# Mutating a helical minibinder against a Eubacteriales protein

The target was a succinylglutamate desuccinylase/aspartoacylase family protein from Eubacteriales, and the starting design was a 91-residue minibinder.

Target sequence: MSKKILKVGNLIANPGEKIQGNITLKMSDDNSIDIPVTLINGIKEGKTVAITAAVHGGEYTGVFGLIKLSREISPQDLSGQLILVHITNVSAFEAKMQYVGPIDGKNLNRCFPGDKNGTHTEQLAYFISEEVYGQSDFFLDLHSGDIHEDLMPFTLYHRDASEEVRMESRKIGKLMNLGPVIGSGSDCGSINGMAMKYNIPGVLAELGCRGECNVDQAILYKDRILNVLYYYGLLDGEAEVLNPEEVDYVHFMYCLDADIDGLWYPSYGAGDEVSEGELVGYITDYFGNILREYHSPVNGRILYNTTSLAIRNGDPLISFISNINTCTCCSNHGLLEWHNRDNI

Starting binder sequence: DRELADEVRAAIAEAKEGGGVEDQEELLAVLRSAADRADPKMRRILEVMIRQLEEYMAAVAARGGDDPDLNRFIRRELMDNFMDDIDLLEH

The two are predicted to dock like this:
């Protein structure tokens, strides 16, 4: 029998309880926000798991999957605790804004671990970091392609975490089994950086795209999360571990961002194969004159692709994955160039 | 089965730290021997590891050893990946 009391903000779940409600986060300017959360405190001892969705406002598949998960798990069957944050960035979600929120224009996934005396988004990141991730044994951050993003499914782990955390995070990614499991580079304020801050394993997962909410993909997200919970003993069940047809190679991710404003015309879609040096898109001015051409840095596949016509300097354009064993360009570009942004 | 997994882990750890062609060839020999003795599921995963190691060794040979820092990074990532696979299989 568990004796742990689970508390997140104003919500308290005793062993054997499922508590659903809003965490009211009071901001330093006396405004407040309500964050929809489910706490499931199992009857038996076990790990505490944090699962967050909608860090970005137009990423819906994880929200739907997490709601389904929250309805299916009884605390009577649970060994451990679940902290389910259904919609992390409520203002951005309600405003239907990609990446940034309407209050301060900041990208929440660039603000971790936050600042309790900072802007609205920085205070939100601080709360999630301290109150959710800080008491957890591992985490899953559920993403999908935002409104103007096409992508193939994948998971990211933090490459610069301690060896133990990296290895355990990769296992979580393999249990999610959504496609490539990719090491993400230096900390840019993403929620994935909580692996380093709290020395806990975890992944950022991607499923779905273009701001869509597909029911089958939401069910898949839920089922992949259950698989992780089975493996770590939070629920009774058989985890599906490693399928030889699904075991993947070690991959690098490469990201290209716009270096000029204009109109973006990609030549490929997510999942398409490309050769090093191939033209993958271009930017024009508002009169159709070509200003920039972009070429694949690798032999590989398109991981994600921006689908908006409008593009500004610094915006993500296109990302690639390459099998590390077959990529001849890695020595030409250096390891740091391929990993430097968590655009998700 | 535990003895087999421990034998493979030891070889992976040595190949991660050693870095020479001899260490990779020794790991390859251990993986092949383990695959011959393993149950069908473990055998298929070991066979994937064998293919991945062979591809790594071929890529290193094609580069002619021209980027030892890159080769060390790739080797360490691959060995960690193998270790994760063994841990998952044993669970």
């Amino acid at each position: 029998m568990s004796k742990k009391i689970l508390k997140v903000g104003n919500l308290i779940a005793n062993p054997g309880e499922k508590i659903q409600g809003n965490i009211t986060l009071k901001m330093s300017d006396d405004n407040s926000i309500d964050i929809p959360v489910t706490l499931i405190n199992g009857i038996k001892e076990g790990k505490t798991v944090a699962i967050t969705a909608a860090v970005h406002g137009g990423e819906y598949t994880g929200v739907f999957g997490l709601i389904k998960l929250s309805r299916e798990i009884s605390p009577q069957d649970l060994s451990g605790q679940l902290i389910l944050v259904h919609i992390t960035n409520v203002s951005a979600f309600e405003a239907k804004m990609q990446y940034v929120g309407p209050i301060d224009g900041k990208n929440l996934n660039r603000c971790f671990p936050g600042d309790k005396n900072g802007t609205h988004t920085e205070q939100l990141a601080y709360f999630i970091s301290e109150e959710v991730y800080g008491q957890s044994d591992f985490f899953l951050d559920l993403h999908s392609g935002d409104i103007h993003e096409d992508l193939m499914p994948f998971t990211l782990y933090h490459r610069d975490a301690s060896e133990e955390v990296r290895m355990e995070s990769r296992k979580i990614g393999k249990l999610m089994n959504l496609g490539p499991v990719i090491g993400s580079g230096s900390d840019c304020g993403s929620i994935n950086g909580m692996a380093m801050k709290y020395n806990i394993p975890g992944v950022l997962a991607e499923l779905g795209c273009r701001g869509e909410c597909n029911v089958d993909q939401a069910i898949l997200y839920k089922d992949r999360i259950l698989n992780v919970l089975y493996y770590y003993g939070l629920l009774d069940g058989e985890a599906e571990v490693l399928n030889p047809e699904e075991v993947d190679y070690v991959h690098f991710m490469y990201c290209l961002d716009a270096d000029i404003d204009g109109l973006w015309y990609p030549s490929y879609g997510a999942g398409d194969e490309v050769s090093e040096g191939e033209l993958v898109g271009y930017i024009t001015d508002y009169f159709g004159n070509i200003l920039r051409e972009y070429h694949s840095p690798v032999n590989g596949r398109i991981l994600y692709n921006t689908t908006s016509l409008a593009i500004r300097n610094g915006d993500p354009l296109i990302s690639f994955i390459s099998n590390i064993n077959t990529c001849t360009c890695c020595s030409n570009h250096g390891l740091l160039e391929w990993h430097n942004r968590d655009n998700i | 089965d535990r003895e087999l997994a421990d034998e493979v882990r030891a070889a992976i750890a040595e190949a991660k730290e050693g870095g020479g062609v001899e260490d990779q060839e020794e790991l390859l020999a251990v993986l092949r021997s383990a695959a011959d003795r393993a149950d069908p599921k473990m055998r298929r995963i070991l066979e994937v590891m064998i293919r991945q190691l062979e591809e790594y060794m071929a890529a290193v040979a094609a580069r002619g050893g021209d980027d030892p820092d890159l080769n060390r990074f790739i080797r360490r990532e691959l060995m960690d990946n193998f270790m994760d696979d063994i841990d998952l299989l044993e669970h």

All structures and binding effects described here were computed rather than measured, so however plausible, they remain predictions.

The binder sat on the target mainly through helices 3 and 4. Helix 3 lay along target loops containing Pro244, Tyr249 and Asn325. Helix 4 presented aspartates to the target's Arg166, Arg170, Lys171 and Lys174, with the binder's Phe73 and Leu88 making hydrophobic contacts toward either end. Each mutant was built on, and compared with, the best design so far, called the current lead.

## 1. Leu88Asp

With Leu88Asp, the binder was predicted to bind far worse. Leu88, on helix 4, had nestled among the target's Leu175, Tyr231, Leu242, Lys171 and Lys174, whereas the mutant could not be placed reliably on the target. Despite the nearby lysines, burying a carboxylate in this largely hydrophobic patch probably cost too much.

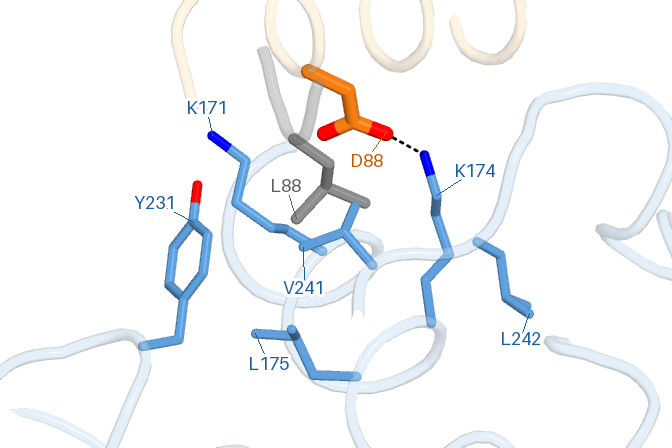
Leu88Asp, with the old side chain in gray, the new one in orange, and target residues including Leu175, Tyr231 and Leu242 in blue. In every panel, a dashed line is a polar contact in that particular model; the text counts only contacts that most of the models share.

## 2. Glu77Ala

Carrying Glu77Ala, the binder was expected to attach less firmly. Glu77, on helix 4, had rested against target Val250, while alanine only grazed Val250 and Tyr249. The binder's Asp80 and Asp84 also lost contact with target Met167. Removing both reach and negative charge near a basic surface may have been responsible.

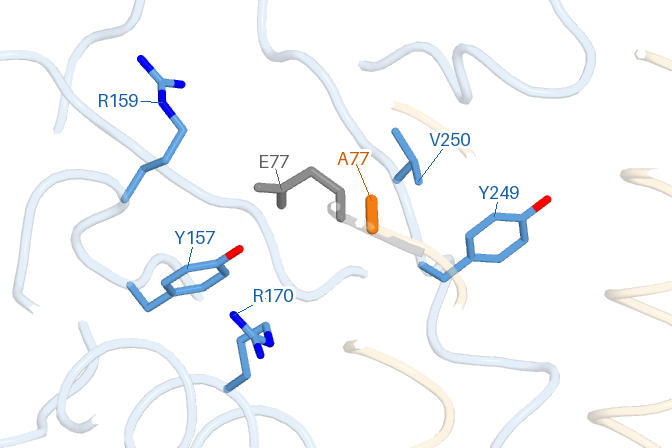
Glu77Ala with target Tyr157, Arg159, Arg170, Tyr249 and Val250.

## 3. Asp80Met/Asn81Arg

The computed effect of Asp80Met/Asn81Arg on binding, judged against the current lead, was a reduction. On helix 4, Met80 gave up the aspartate's salt bridges to target Arg166 and Arg170. Arg81 gained hydrogen bonds to the target backbone at Val181 and Tyr249, but brought positive charge close to Arg170. Both changes plausibly spoiled the charge match, although their effects could not be separated.

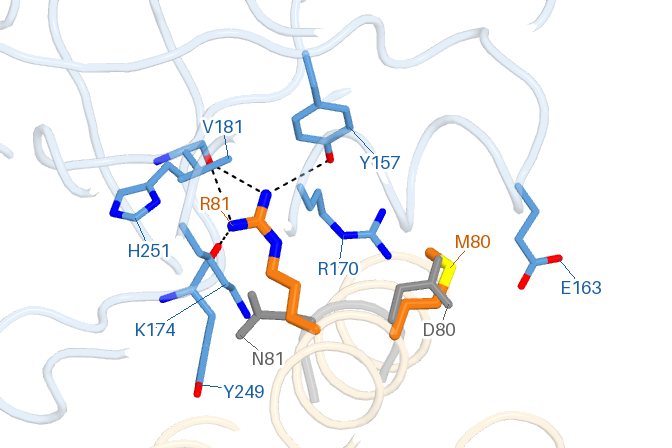
Asp80Met/Asn81Arg with target residues including Glu163, Arg170, Lys174, Val181 and Tyr249.

## 4. Leu89Trp

When Leu89Trp was made, the modelled binder bound worse. Leu89, near the end of helix 4, had touched target Leu242, but tryptophan found no lasting partner. Its large, rigid ring was perhaps a poor fit for a contact that leucine could make.

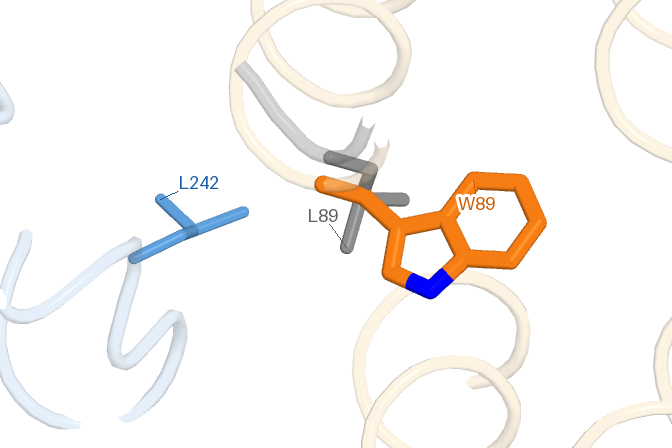
Leu89Trp with target Leu242.

## 5. Ala59Asn

The Ala59Asn mutant was predicted to hold the target less firmly. Ala59, on helix 3, had sat against target Asn325, while asparagine merely brushed Asn325 and Thr326. Farther away, binder Asp80 lost its salt bridge to target Arg170. The larger polar side chain may have shifted how the binder sat.

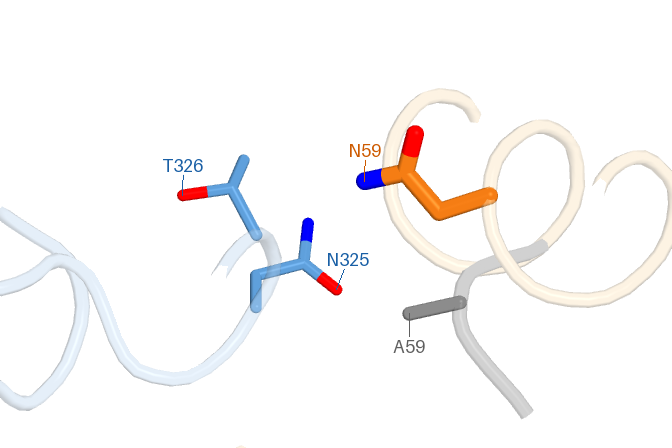
Ala59Asn with target Asn325 and Thr326.

## 6. Asp87Asn

The effect of Asp87Asn was a large reduction in predicted binding. Asp87, on helix 4, had formed a salt bridge with target Lys171, and asparagine kept no stable contact. The bridge from binder Asp80 to target Arg170 disappeared too. Since aspartate and asparagine are nearly the same size, lost charge was the likeliest cause.

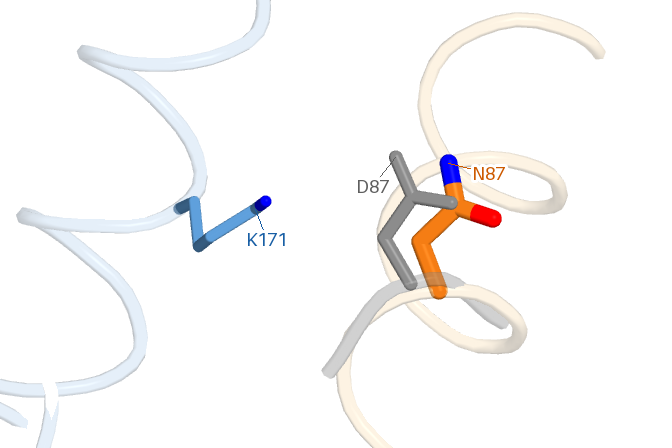
Asp87Asn with target Lys171.

## 7. Glu77Pro

With Glu77Pro, the binder was computed to bind worse. Proline made only glancing contact with target Val250, and a new salt bridge from binder Arg44 to target Glu245 did not compensate. Like alanine, proline removed the charge at this position, and its missing backbone hydrogen-bond donor may also have disturbed helix 4.

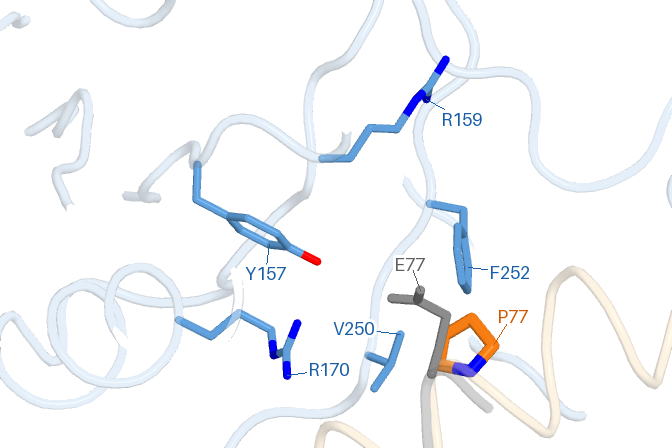
Glu77Pro with target Tyr157, Arg159, Arg170, Val250 and Phe252.

## 8. Glu77Met

Carrying Glu77Met, the binder was predicted to attach far less firmly. No dependable bound arrangement emerged, so the fate of the contact with target Val250 was unknown. Methionine has roughly the reach of glutamate, which suggested, together with the alanine and proline results, that this position needed the carboxylate itself.

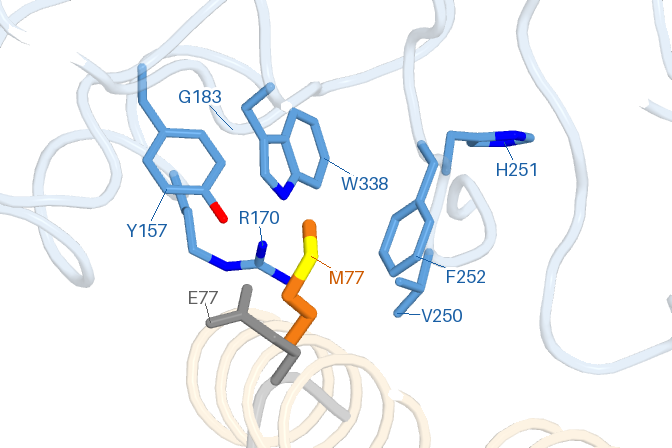
Glu77Met with target residues including Tyr157, Arg170, Val250 and Phe252.

## 9. Glu25Arg

The predicted effect of Glu25Arg on binding was an improvement. Neither side chain at this helix 2 position made steady contact with the target, and binder Phe73 lost its contact with target Ile324, so the contacts did not explain the gain. Longer-range electrostatics or an effect on the binder's fold was possible. This mutant replaced the starting design as the current lead.

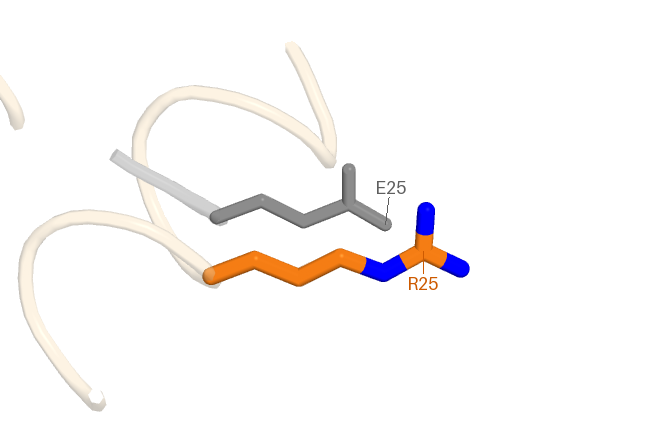
Glu25Arg, with no target residue close enough to be drawn.

## 10. Asn81Ala/Asp87Glu

With Asn81Ala/Asp87Glu, the binder was expected to bind worse than the current lead. On helix 4, Ala81 could hydrogen-bond to target Lys174 only through its backbone, while Glu87 preserved the salt bridge to target Lys171. The binder's Glu77 and Asp80 lost bridges to target Arg170 and Arg166, respectively. The missing amide, the longer acid or both could have unsettled this polar network.

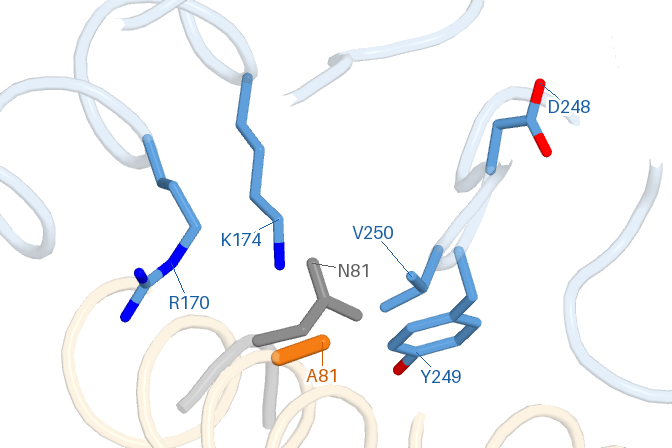
Asn81Ala with target Arg170, Lys174, Asp248, Tyr249 and Val250.

## 11. Asp84Val

Carrying Asp84Val, the binder was predicted to attach more firmly. Asp84, on helix 4, had formed a salt bridge with target Arg170 while lying against Met167, Lys171 and Lys174. Valine gave up the bridge but packed against all four. Lysine and arginine have long hydrocarbon stems, so this spot probably suited a compact uncharged side chain despite its basic surroundings. Val84 joined Arg25 in the current lead.

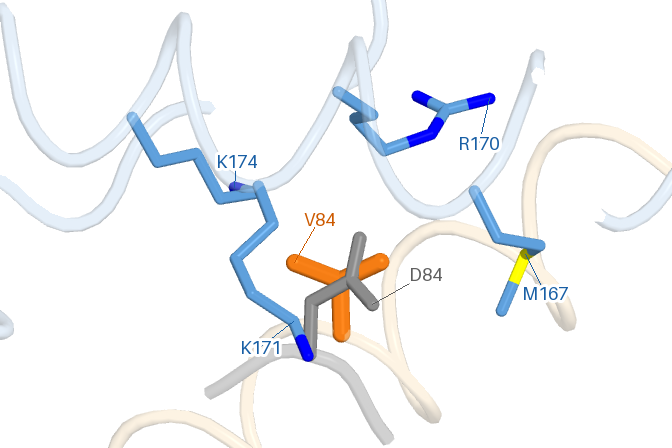
Asp84Val with target Met167, Arg170, Lys171 and Lys174.

## 12. Leu78Lys

Judged against the current lead, Leu78Lys caused a large drop in computed binding. Leu78, on helix 4, had only skimmed target Val250, and lysine made no persistent contact. On helix 3, however, Arg44 and Val48 lost their contacts with target Pro244 and Val247. The leucine may have helped hold the binder's helices together, a role poorly suited to a charged residue.

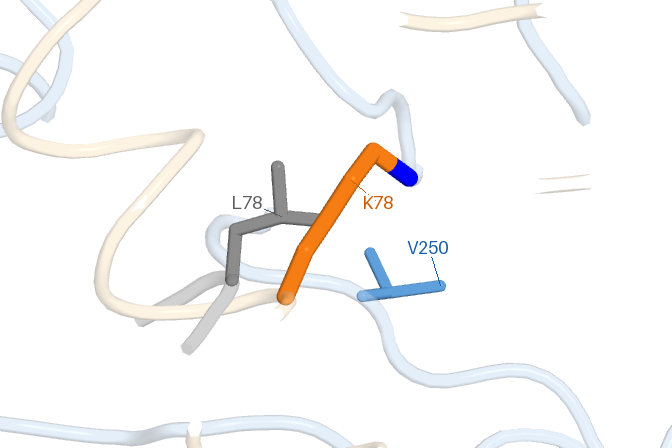
Leu78Lys with target Val250.

## 13. Ile45Thr

When Ile45Thr was made, the binder was predicted to bind worse. Ile45, on helix 3, had pressed against target Pro244, which threonine scarcely reached. Binder Glu77 also lost a hydrogen bond to target Tyr157. A shorter, more polar side chain presumably covered the nonpolar proline ring less well.

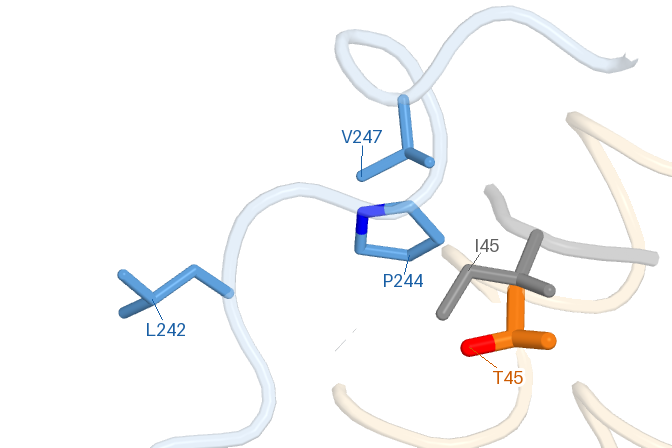
Ile45Thr with target Leu242, Pro244 and Val247.

## 14. Ala59Gly

The Ala59Gly mutant was expected to attach about as firmly as the current lead. In that lead, Ala59 no longer made steady contact with the target, and glycine only brushed target Asn325. Removing a methyl group from this helix 3 site seemed easier to tolerate than the earlier addition of an amide. Alanine was kept.

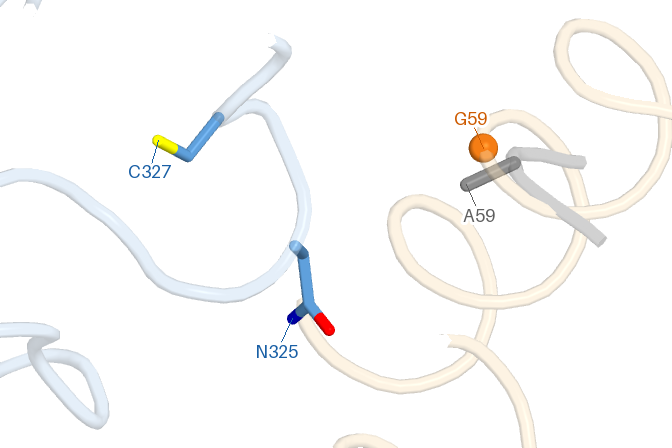
Ala59Gly with target Asn325 and Cys327.

## 15. Phe73Tyr/Val84Thr

The modelled effect of Phe73Tyr/Val84Thr on binding was roughly neutral. On helix 4, Tyr73 kept the phenylalanine's contacts with target Arg159, Phe252 and Leu336. Thr84 stayed against target Arg170, Lys171 and Lys174 but lost Met167. Both mutations largely preserved shape, which may explain the tolerance, although opposing effects could have cancelled. Neither was carried forward.

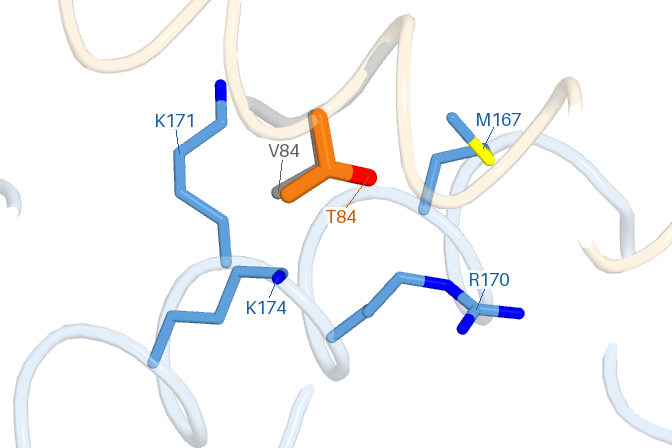
Val84Thr with target Met167, Arg170, Lys171 and Lys174.

## 16. Gln24Tyr/Ile74Leu

With Gln24Tyr/Ile74Leu, the binder was predicted to bind better. Position 24, on helix 2, had no stable target contact before or after. On helix 4, Ile74 had touched target Ile324 and Cys330, whereas leucine lay against Ile324 and Phe252. Binder Glu55 also gained packing against target Tyr249. Leucine's branching may have fitted this hydrophobic patch better, but neither mutation was tested alone. Both were kept.

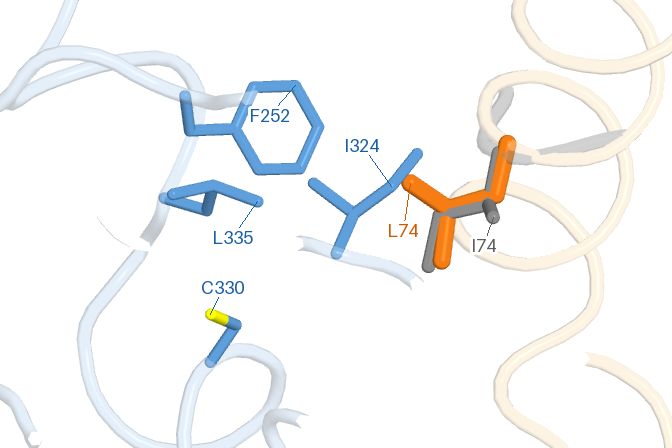
Ile74Leu with target Phe252, Ile324, Cys330 and Leu335.

## The final design

The best design was mutant 16, which carried Gln24Tyr/Glu25Arg/Ile74Leu/Asp84Val and was predicted to bind far better than the start, with a confidently modelled interface.

Final binder sequence: DRELADEVRAAIAEAKEGGGVEDYRELLAVLRSAADRADPKMRRILEVMIRQLEEYMAAVAARGGDDPDLNRFLRRELMDNFMVDIDLLEH

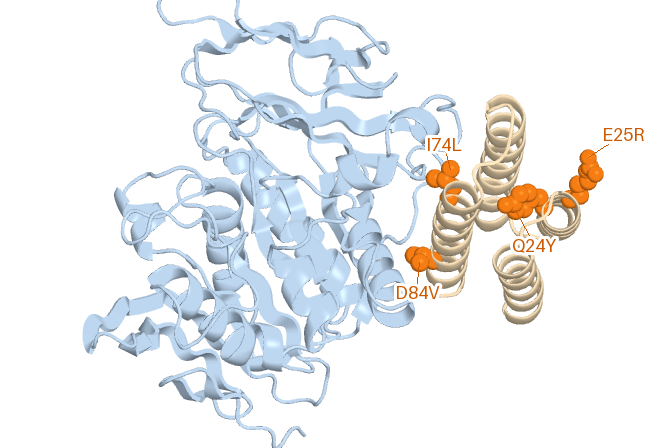
The final complex, with the target in pale blue, the binder in pale orange and the side chains that differ from the start as orange spheres.

## What this target wants from a binder

The predictions favored a helix 4 that combined charge pairing with hydrophobic packing. In the final model, binder Glu77, Asp80 and Asp85 paired with target Arg170, Arg166 and Lys174, respectively, and binder Asn81 hydrogen-bonded to that lysine. Aspartate was also strongly preferred to asparagine at binder position 87, although its bridge to target Lys171 was not among the final contacts. Position 84 was the exception, where valine did better than an acid.

Around this polar center, the predictions favored leucine at binder positions 88 and 89 and isoleucine at 45, covering the target's Leu175, Tyr231, Leu242 and Pro244. An aromatic ring at binder position 73 and leucine at 74 met target Phe252, although Leu74 was assessed only alongside Tyr24. Away from the interface, binder Arg25 helped for reasons that remained unclear.

The changes they disfavored in the binder were charge in place of Leu78 or Leu88, loss of the acid at 77 or 87, a smaller polar residue at 45, and added bulk at 59 or 89.